# Reading a nanobody interface, one replacement at a time

The starting design is a 118-residue nanobody modelled against a CBM-cenC domain-containing protein from Lentisphaera. Its CDR3 runs along a lysine-rich stretch of the target, its CDR2 rests on a patch of mixed nonpolar and charged residues, and CDR1 and the framework add further contacts. All structures and binding outcomes here are computed predictions, not measurements.

Target sequence: MRLLTLFMAVLFMANSSFAKELFKDPSFKKFKDYWWVKPHNEYESYKPVIKKGVFSVTTKHTSESHYYGLVGPVDLREGKKYLLTFEMNCDGQGMVNICARTTKKESGKKGRNKNKAKTKNKLVTLGLAHKEKDLQSGWKKYTCEFTATENPNSDQVPSIKILIGEFQGTVEIRNMSLKENSGGDAGGKKGKVTVTDI

Starting nanobody: QVQLVETGGGLVQPGGSLKLSCAASGSPLIKYVMGWYRQAPGKQRELVATMVNKFPLISEDSVKGRFTISRDNAKNTVYLQMNSLKPEDTAVYYCNARDLDNDDYDYWGQGTQVTVSS

Backbone model:
Amino acid sequence: MRLLTLFMAVLFMANSSFAKELFKDPSFKKFKDYWWVKPHNEYESYKPVIKKGVFSVTTKHTSESHYYGLVGPVDLREGKKYLLTFEMNCDGQGMVNICARTTKKESGKKGRNKNKAKTKNKLVTLGLAHKEKDLQSGWKKYTCEFTATENPNSDQVPSIKILIGEFQGTVEIRNMSLKENSGGDAGGKKGKVTVTDI
Amino acid sequence: QVQLVETGGGLVQPGGSLKLSCAASGSPLIKYVMGWYRQAPGKQRELVATMVNKFPLISEDSVKGRFTISRDNAKNTVYLQMNSLKPEDTAVYYCNARDLDNDDYDYWGQGTQVTVSS
């Protein structure tokens, strides 16, 4: 029984090491080319910092979780399972929202959104929606297993989002990774998030 | 608020090439995820390609290897290079901009007609 368990663990780790990295810049080496920081014009408003592969920002709590965030646009395909991992250090208080989202054109009156210069969107969750409220200082590893539950390619670009608008203090993020996870646990409609000490 | 104007459509023979341009005004393109969509007669508008900052992110499967999205931030313009054109590529092509800071809305150009015909 122990030998079979060890053999299964080794096989799982080998499969994960062969899966393709889906983030183009997982180590923040060309951060401005591949990542989106909310607000996007960060040098002019609150100046998040990239240093030695670490994204760092100090924020004040707002009334809206989406006000500040790190956004990683990425091609998520409906029905596929994913493994998102990253490390985060939160020194402060509040809530961090870890999600996969896209937008779709809002269903309006039939035929009335056609040919408009500006169309309204509907926010759609793609099988990952986790609100982390038990935030203690120190580096933690976040392991997020989810299945993309909508077809994100029909209308809009999907993204992994780490939203910190309801957090006050300093947030540091490093070592982003996203891989297909065909043998993984999908979790429920909000995914499965495991937090471990480093 | 960004305004988008597409140019470069026209009539081309099968196997030919076109380069579409989308000039943006009122806001810098760097603020947006840029994309090209197309709508053939009697069909829904469909995604062709998207680009985040400096790299292509998503391309529709039927155009992979033939169409390339690119951008020139100094000219505030995004492009769609279309090679090896086929009759089924005939459509109105639309430029799209989405602001990931506020993704309640997408912005569209008026479209440019591409016709692939003998």

Residues are numbered sequentially along each chain, not by an antibody scheme. Each step alters the parent sequence, meaning the best design so far, and is compared with it.

## Tyr105→Ser

Is predicted binding stronger or weaker with Tyr105→Ser? Weaker, so the parent sequence stays. In CDR3, Tyr105 lies against target Lys118 and Lys120, whereas the serine variant cannot be placed reliably. An aromatic ring can cover the long hydrocarbon stems of lysines, and serine is probably too short to offer anything in exchange.

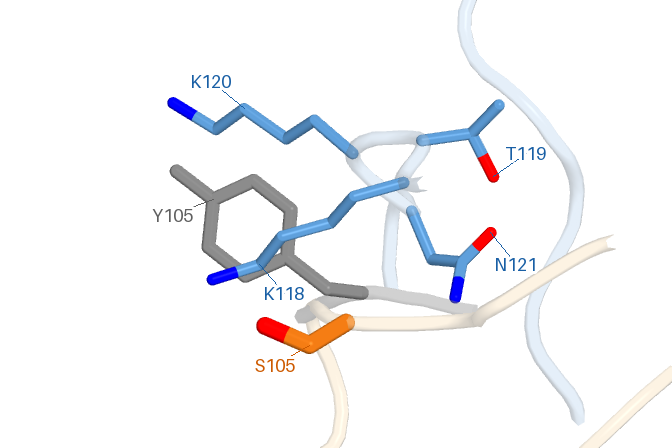
Tyr105→Ser near target Lys118 and Lys120, with the old side chain gray, the new one orange and target residues blue. These views use one predicted model apiece and draw its polar contacts as dashes; some don't hold up in repeat predictions, and the text doesn't count them.

## Asp101→His

Where does Asp101→His rank against the parent sequence in predicted binding? Below it. Asp101 in CDR3 hydrogen-bonds to target Trp36 and the backbone of His40, and touches Pro39 and His40. The variant's placement is uncertain, but a bulkier, mostly neutral ring may be a poor substitute for the compact carboxylate.

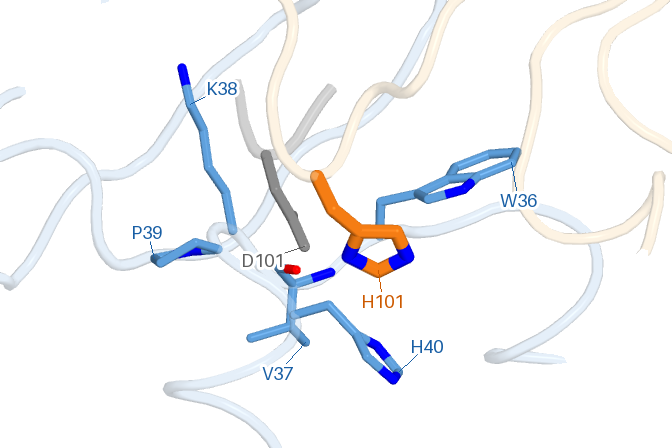
Asp101→His beside target Trp36, Pro39 and His40.

## Asp106→Tyr

If only gains in predicted binding are worth keeping, does Asp106→Tyr qualify? No, predicted binding falls sharply. Asp106 in CDR3 pairs backbone to backbone with target Thr119 and hydrogen-bonds to Asn121 and Gln156. No dependable complex emerges with tyrosine, whose large ring may crowd this polar site.

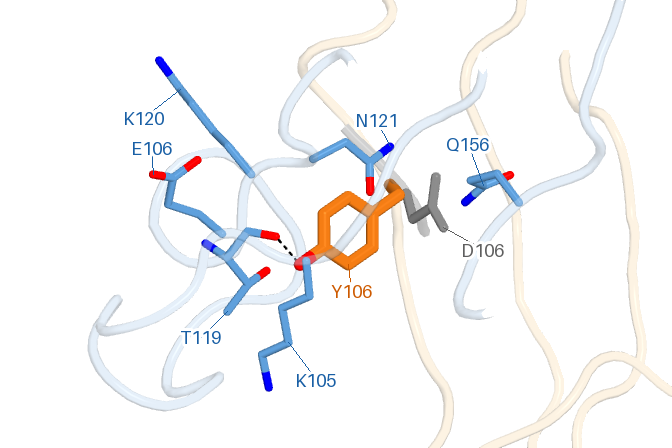
Asp106→Tyr among target Lys105, Thr119, Asn121 and Gln156.

## Leu100→Thr

Is any binding penalty predicted for Leu100→Thr? Yes, a large one. Leu100 in CDR3 rests against target Trp36, and with threonine the nanobody's position becomes uncertain. The shorter, more polar side chain probably covers the indole ring less well.

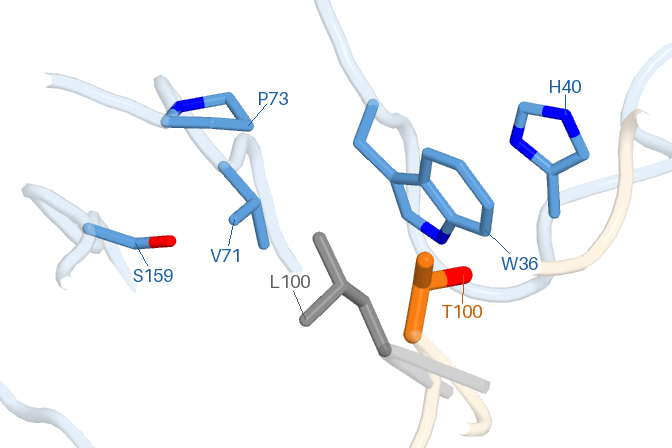
Leu100→Thr, with the variant laid onto the parent's pose, near target Trp36, His40 and Pro73.

## Tyr32→Thr

Which word fits the predicted binding of Tyr32→Thr, stronger or weaker? Weaker. The nanobody's Tyr32, in CDR1, only grazes target Trp36, and the variant yields no trustworthy arrangement. So faint a contact does not explain the loss.

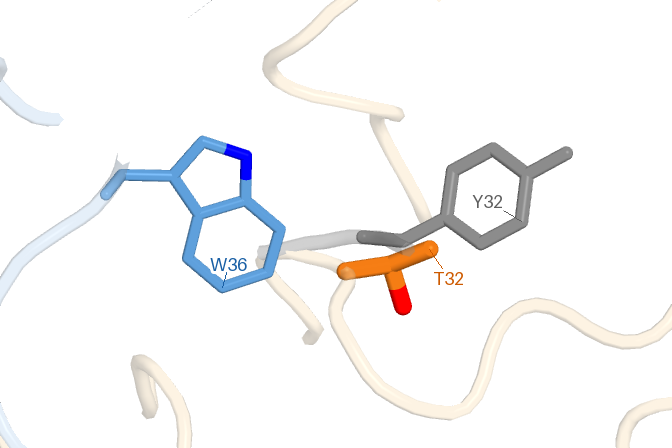
Tyr32→Thr next to target Trp36.

## Tyr107→Asn

How does Tyr107→Asn compare with the parent sequence in modelled binding? It ranks lower, and the starting design remains the parent. Tyr107 in CDR3 leans on target Lys118. The variant's contacts cannot be read with confidence, but asparagine plausibly offers that lysine too little nonpolar surface.

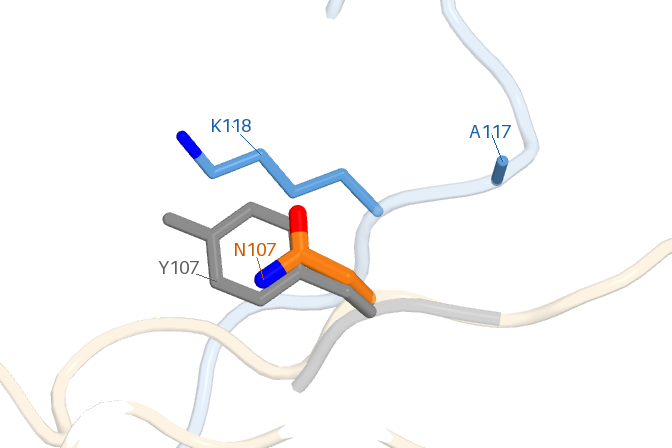
Tyr107→Asn beside target Ala117 and Lys118.

## Asn53→Leu

With room only for variants predicted to bind better, does Asn53→Leu make the cut? It does: predicted binding rises greatly, and the replacement is carried forward.

Asn53 in CDR2 touches target Asp33 and hydrogen-bonds to the backbones of Lys32 and Asp33. Leucine gives up those bonds and settles against Asp33, Tyr34, Trp35 and Trp36, which suggests that covering this aromatic patch is worth more. Elsewhere, nanobody Ser59 gains a backbone hydrogen bond to target Arg77, nanobody Asp103 forms a salt bridge with Lys38, and nanobody Asp106 meets Lys105.

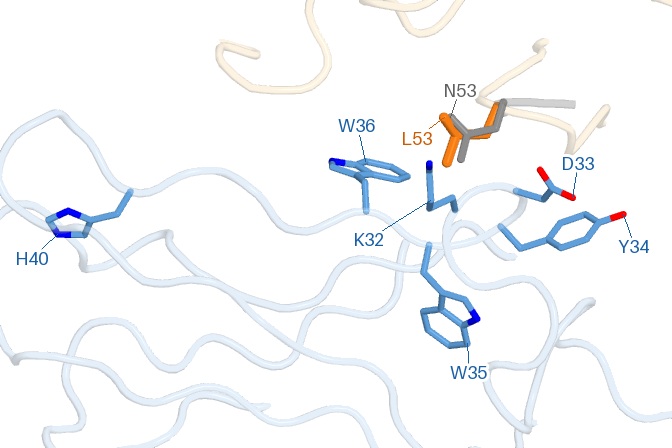
Asn53→Leu alongside target Lys32, Asp33, Tyr34, Trp35 and Trp36.

## Tyr105→Glu

Does Tyr105→Glu carry a predicted binding penalty? None, and no bonus either, so tyrosine stays. Glutamate trades the ring's contacts with target Lys118 and Lys120 for contact and a salt bridge with Lys116, while nanobody Tyr37 stops resting on target Asp155. The charge pair may repay what the ring supplied, something serine could not do in the earlier parent.

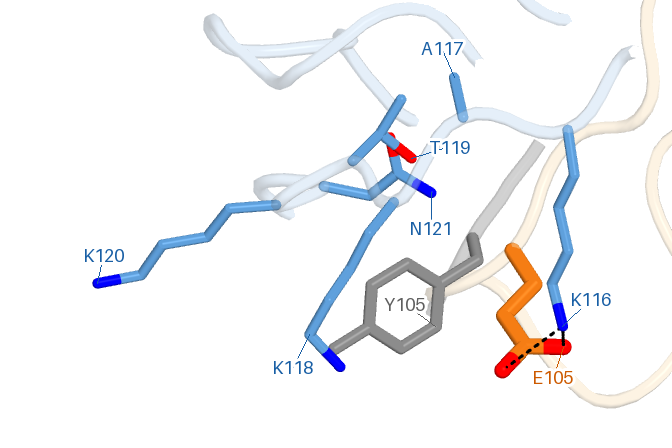
Tyr105→Glu near target Lys116, Lys118 and Lys120.

## Arg98→Gln

Is binding expected to be stronger or weaker after Arg98→Gln? Stronger, and this variant becomes the parent sequence. Arg98 in CDR3 hydrogen-bonds to target Thr103 and touches Gln156. Glutamine keeps both contacts and also fits against Thr103. Nanobody Val33 now reaches target Gln156, and nanobody Asp101 bonds to the backbone of Asn41. Removing a positive charge near target Lys105 may contribute to the gain.

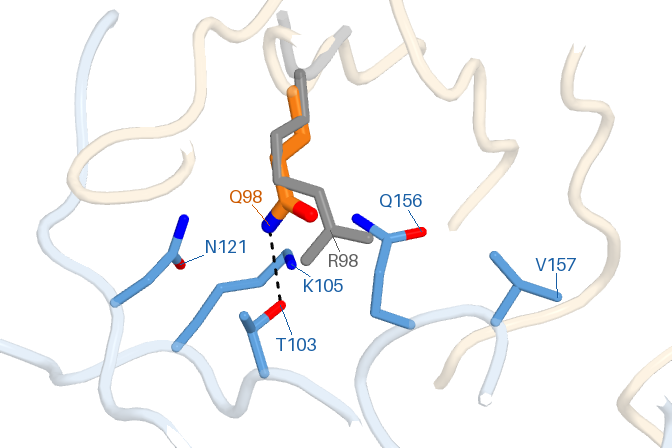
Arg98→Gln among target Thr103, Lys105 and Gln156.

## Asp106→Leu

Where should Asp106→Leu be placed relative to the parent sequence in predicted binding? Below it, so it is not kept. In this parent, Asp106 has a salt bridge with target Lys105, a hydrogen bond to Asn121 and backbone pairing with Thr119. Leucine loses these and lies against target Asp155 and Gln156 as the nanobody shifts, rearranging CDR2 contacts too. Together with the tyrosine result, this suggests that bulky, largely nonpolar side chains suit the site poorly.

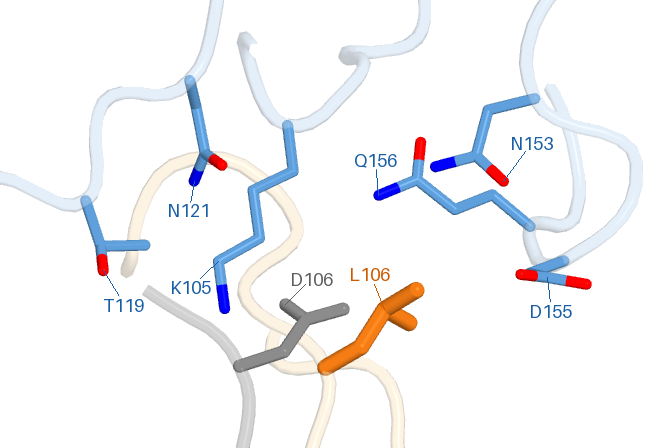
Asp106→Leu with target Lys105, Thr119, Asn121, Asp155 and Gln156.

## Leu100→Glu + Asp101→Ile

If the budget covers only predicted improvements, does Leu100→Glu + Asp101→Ile qualify? It does not, as computed binding drops steeply. Glu100 still touches target Trp36 and adds salt bridges with Lys38 and Lys161. Ile101 keeps contact with target Pro39 but loses His40, along with aspartate's hydrogen bonds to the His40 and Asn41 backbones. Those lost bonds, or the cost of placing a charge against tryptophan, may outweigh the new bridges, but this step cannot separate the two replacements.

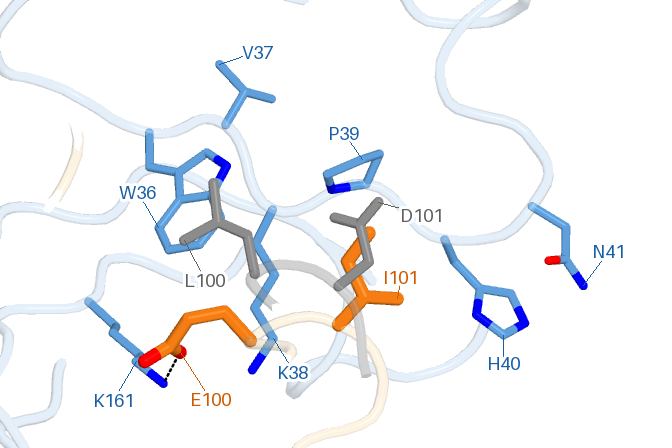
Leu100→Glu + Asp101→Ile near target Trp36, Lys38, Pro39, His40 and Lys161.

## Leu57→Ile + Asp101→Ser

Is there a cost in modelled binding for Leu57→Ile + Asp101→Ser? Yes, a heavy one, and neither is kept. In CDR2, Ile57 touches target Asp75 and Val157 just as leucine does, although its neighbours Phe55 and Ile58 lose contacts with target Val157 and Arg77, respectively. Ser101 retains only target Pro39. Every variant lacking Asp101 has fared worse, which points toward that position, but a share for Ile57 cannot be excluded.

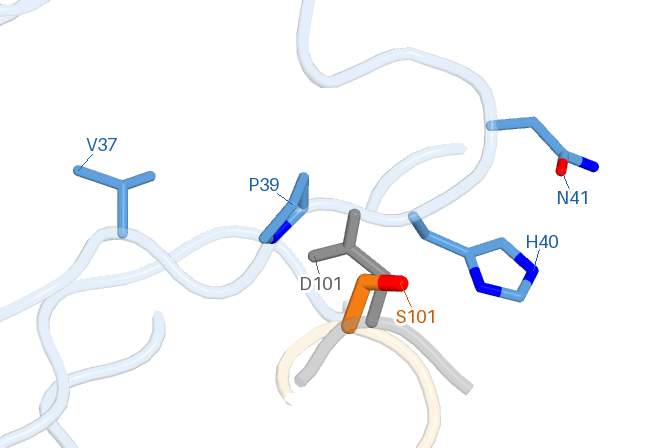
Asp101→Ser beside target Pro39, His40 and Asn41.

## Gln98→Glu + Asp106→Ser

Does Gln98→Glu + Asp106→Ser make predicted binding stronger or weaker? Stronger, and both replacements enter the parent sequence.

Glu98 keeps glutamine's contacts and adds hydrogen bonds to target Asn121 and Gln156, plus a salt bridge with Lys105. Ser106 exchanges aspartate's bridge to that lysine for a hydrogen bond, preserving the bonds to Thr119 and Asn121. Nanobody Arg45, Thr50 and Asn96 also gain contacts. In effect the negative charge moves from position 106 to 98, where it may be better placed, although neither replacement can be credited alone.

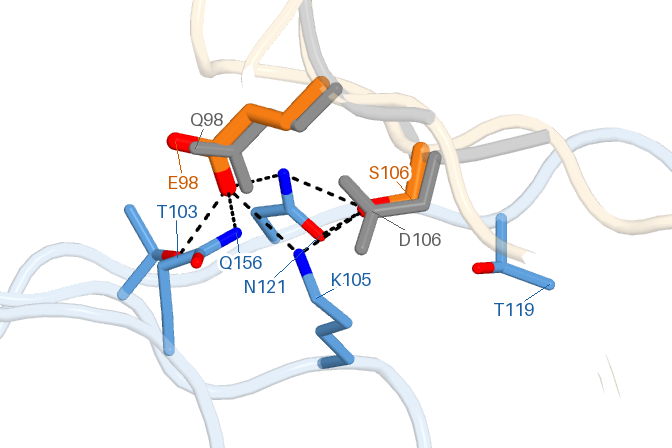
Gln98→Glu + Asp106→Ser among target Thr103, Lys105, Thr119, Asn121 and Gln156.

## Ser59→Glu

How does Ser59→Glu rank against the parent sequence in computed binding? Lower, so serine stays. In CDR2, Ser59 hydrogen-bonds through its backbone to target Arg77. Glutamate forms a salt bridge there instead, but nanobody Asp61 loses its own bridge to the same arginine. Nanobody Val52 also leaves target Trp36, and Glu98 loses its hydrogen bond to Gln156, though Asp101 gains one to Trp36. The new acid seems to displace an existing partner of Arg77.

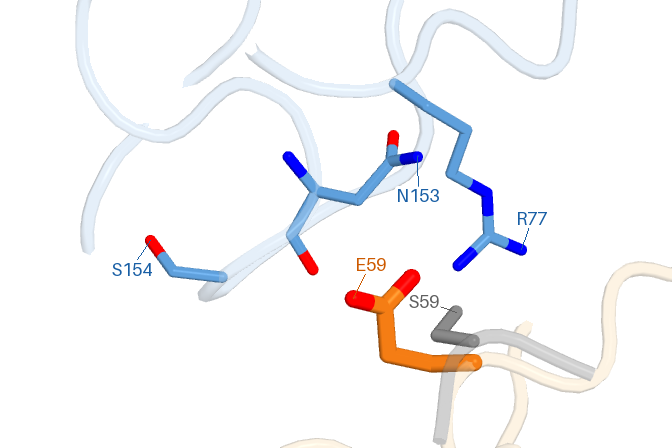
Ser59→Glu near target Arg77, Asn153 and Ser154.

## Asp103→Glu

When only a predicted gain counts, does Asp103→Glu earn a place? No, predicted binding is about flat. Either acid at this CDR3 position bridges target Lys38 and Lys161, touches Thr103 and bonds through its backbone to Asn121. The longer glutamate also reaches target Leu123, with no evident benefit.

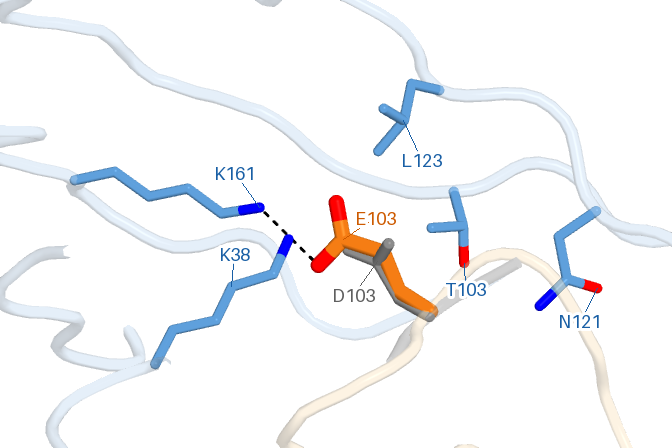
Asp103→Glu with target Lys38, Thr103, Asn121, Leu123 and Lys161.

## The resulting design

The best design overall carries Asn53→Leu + Arg98→Glu + Asp106→Ser. It is predicted to bind far better than the starting nanobody, and its interface is modelled with confidence.

Final nanobody: QVQLVETGGGLVQPGGSLKLSCAASGSPLIKYVMGWYRQAPGKQRELVATMVLKFPLISEDSVKGRFTISRDNAKNTVYLQMNSLKPEDTAVYYCNAEDLDNDDYSYWGQGTQVTVSS

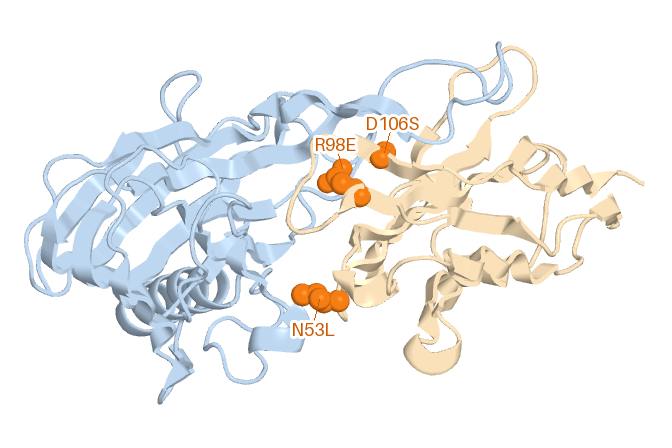
The whole final complex, with the target pale blue, the nanobody pale orange and the side chains that differ from the start as orange spheres.

## What this target wants from a binder

The predictions favor nonpolar cover for the target's Tyr34–Trp36 patch, supplied by leucines at nanobody positions 53 and 100. Around target Lys105, Asn121 and Gln156, they favor glutamate at 98 together with a small polar residue at 106, with the CDR3 backbone still paired to target Thr119 and Asn121.

Elsewhere in CDR3, they favor aspartate at 101 and accept either acid at 103, facing target Lys38 and Lys161. Along target Lys116 to Lys120, tyrosine suits nanobody position 107, while tyrosine or glutamate serves at 105. Tyr32 in CDR1 is also preferred to threonine, for reasons its contacts leave unclear.

The predictions argue against bulk at 106, a positive charge at 98, small polar substitutes at 100, 105 or 107, and an acid at 59 that may compete with nanobody Asp61. Even on this lysine-rich surface, a new salt bridge is no assurance of better predicted binding when existing contacts are lost along the way.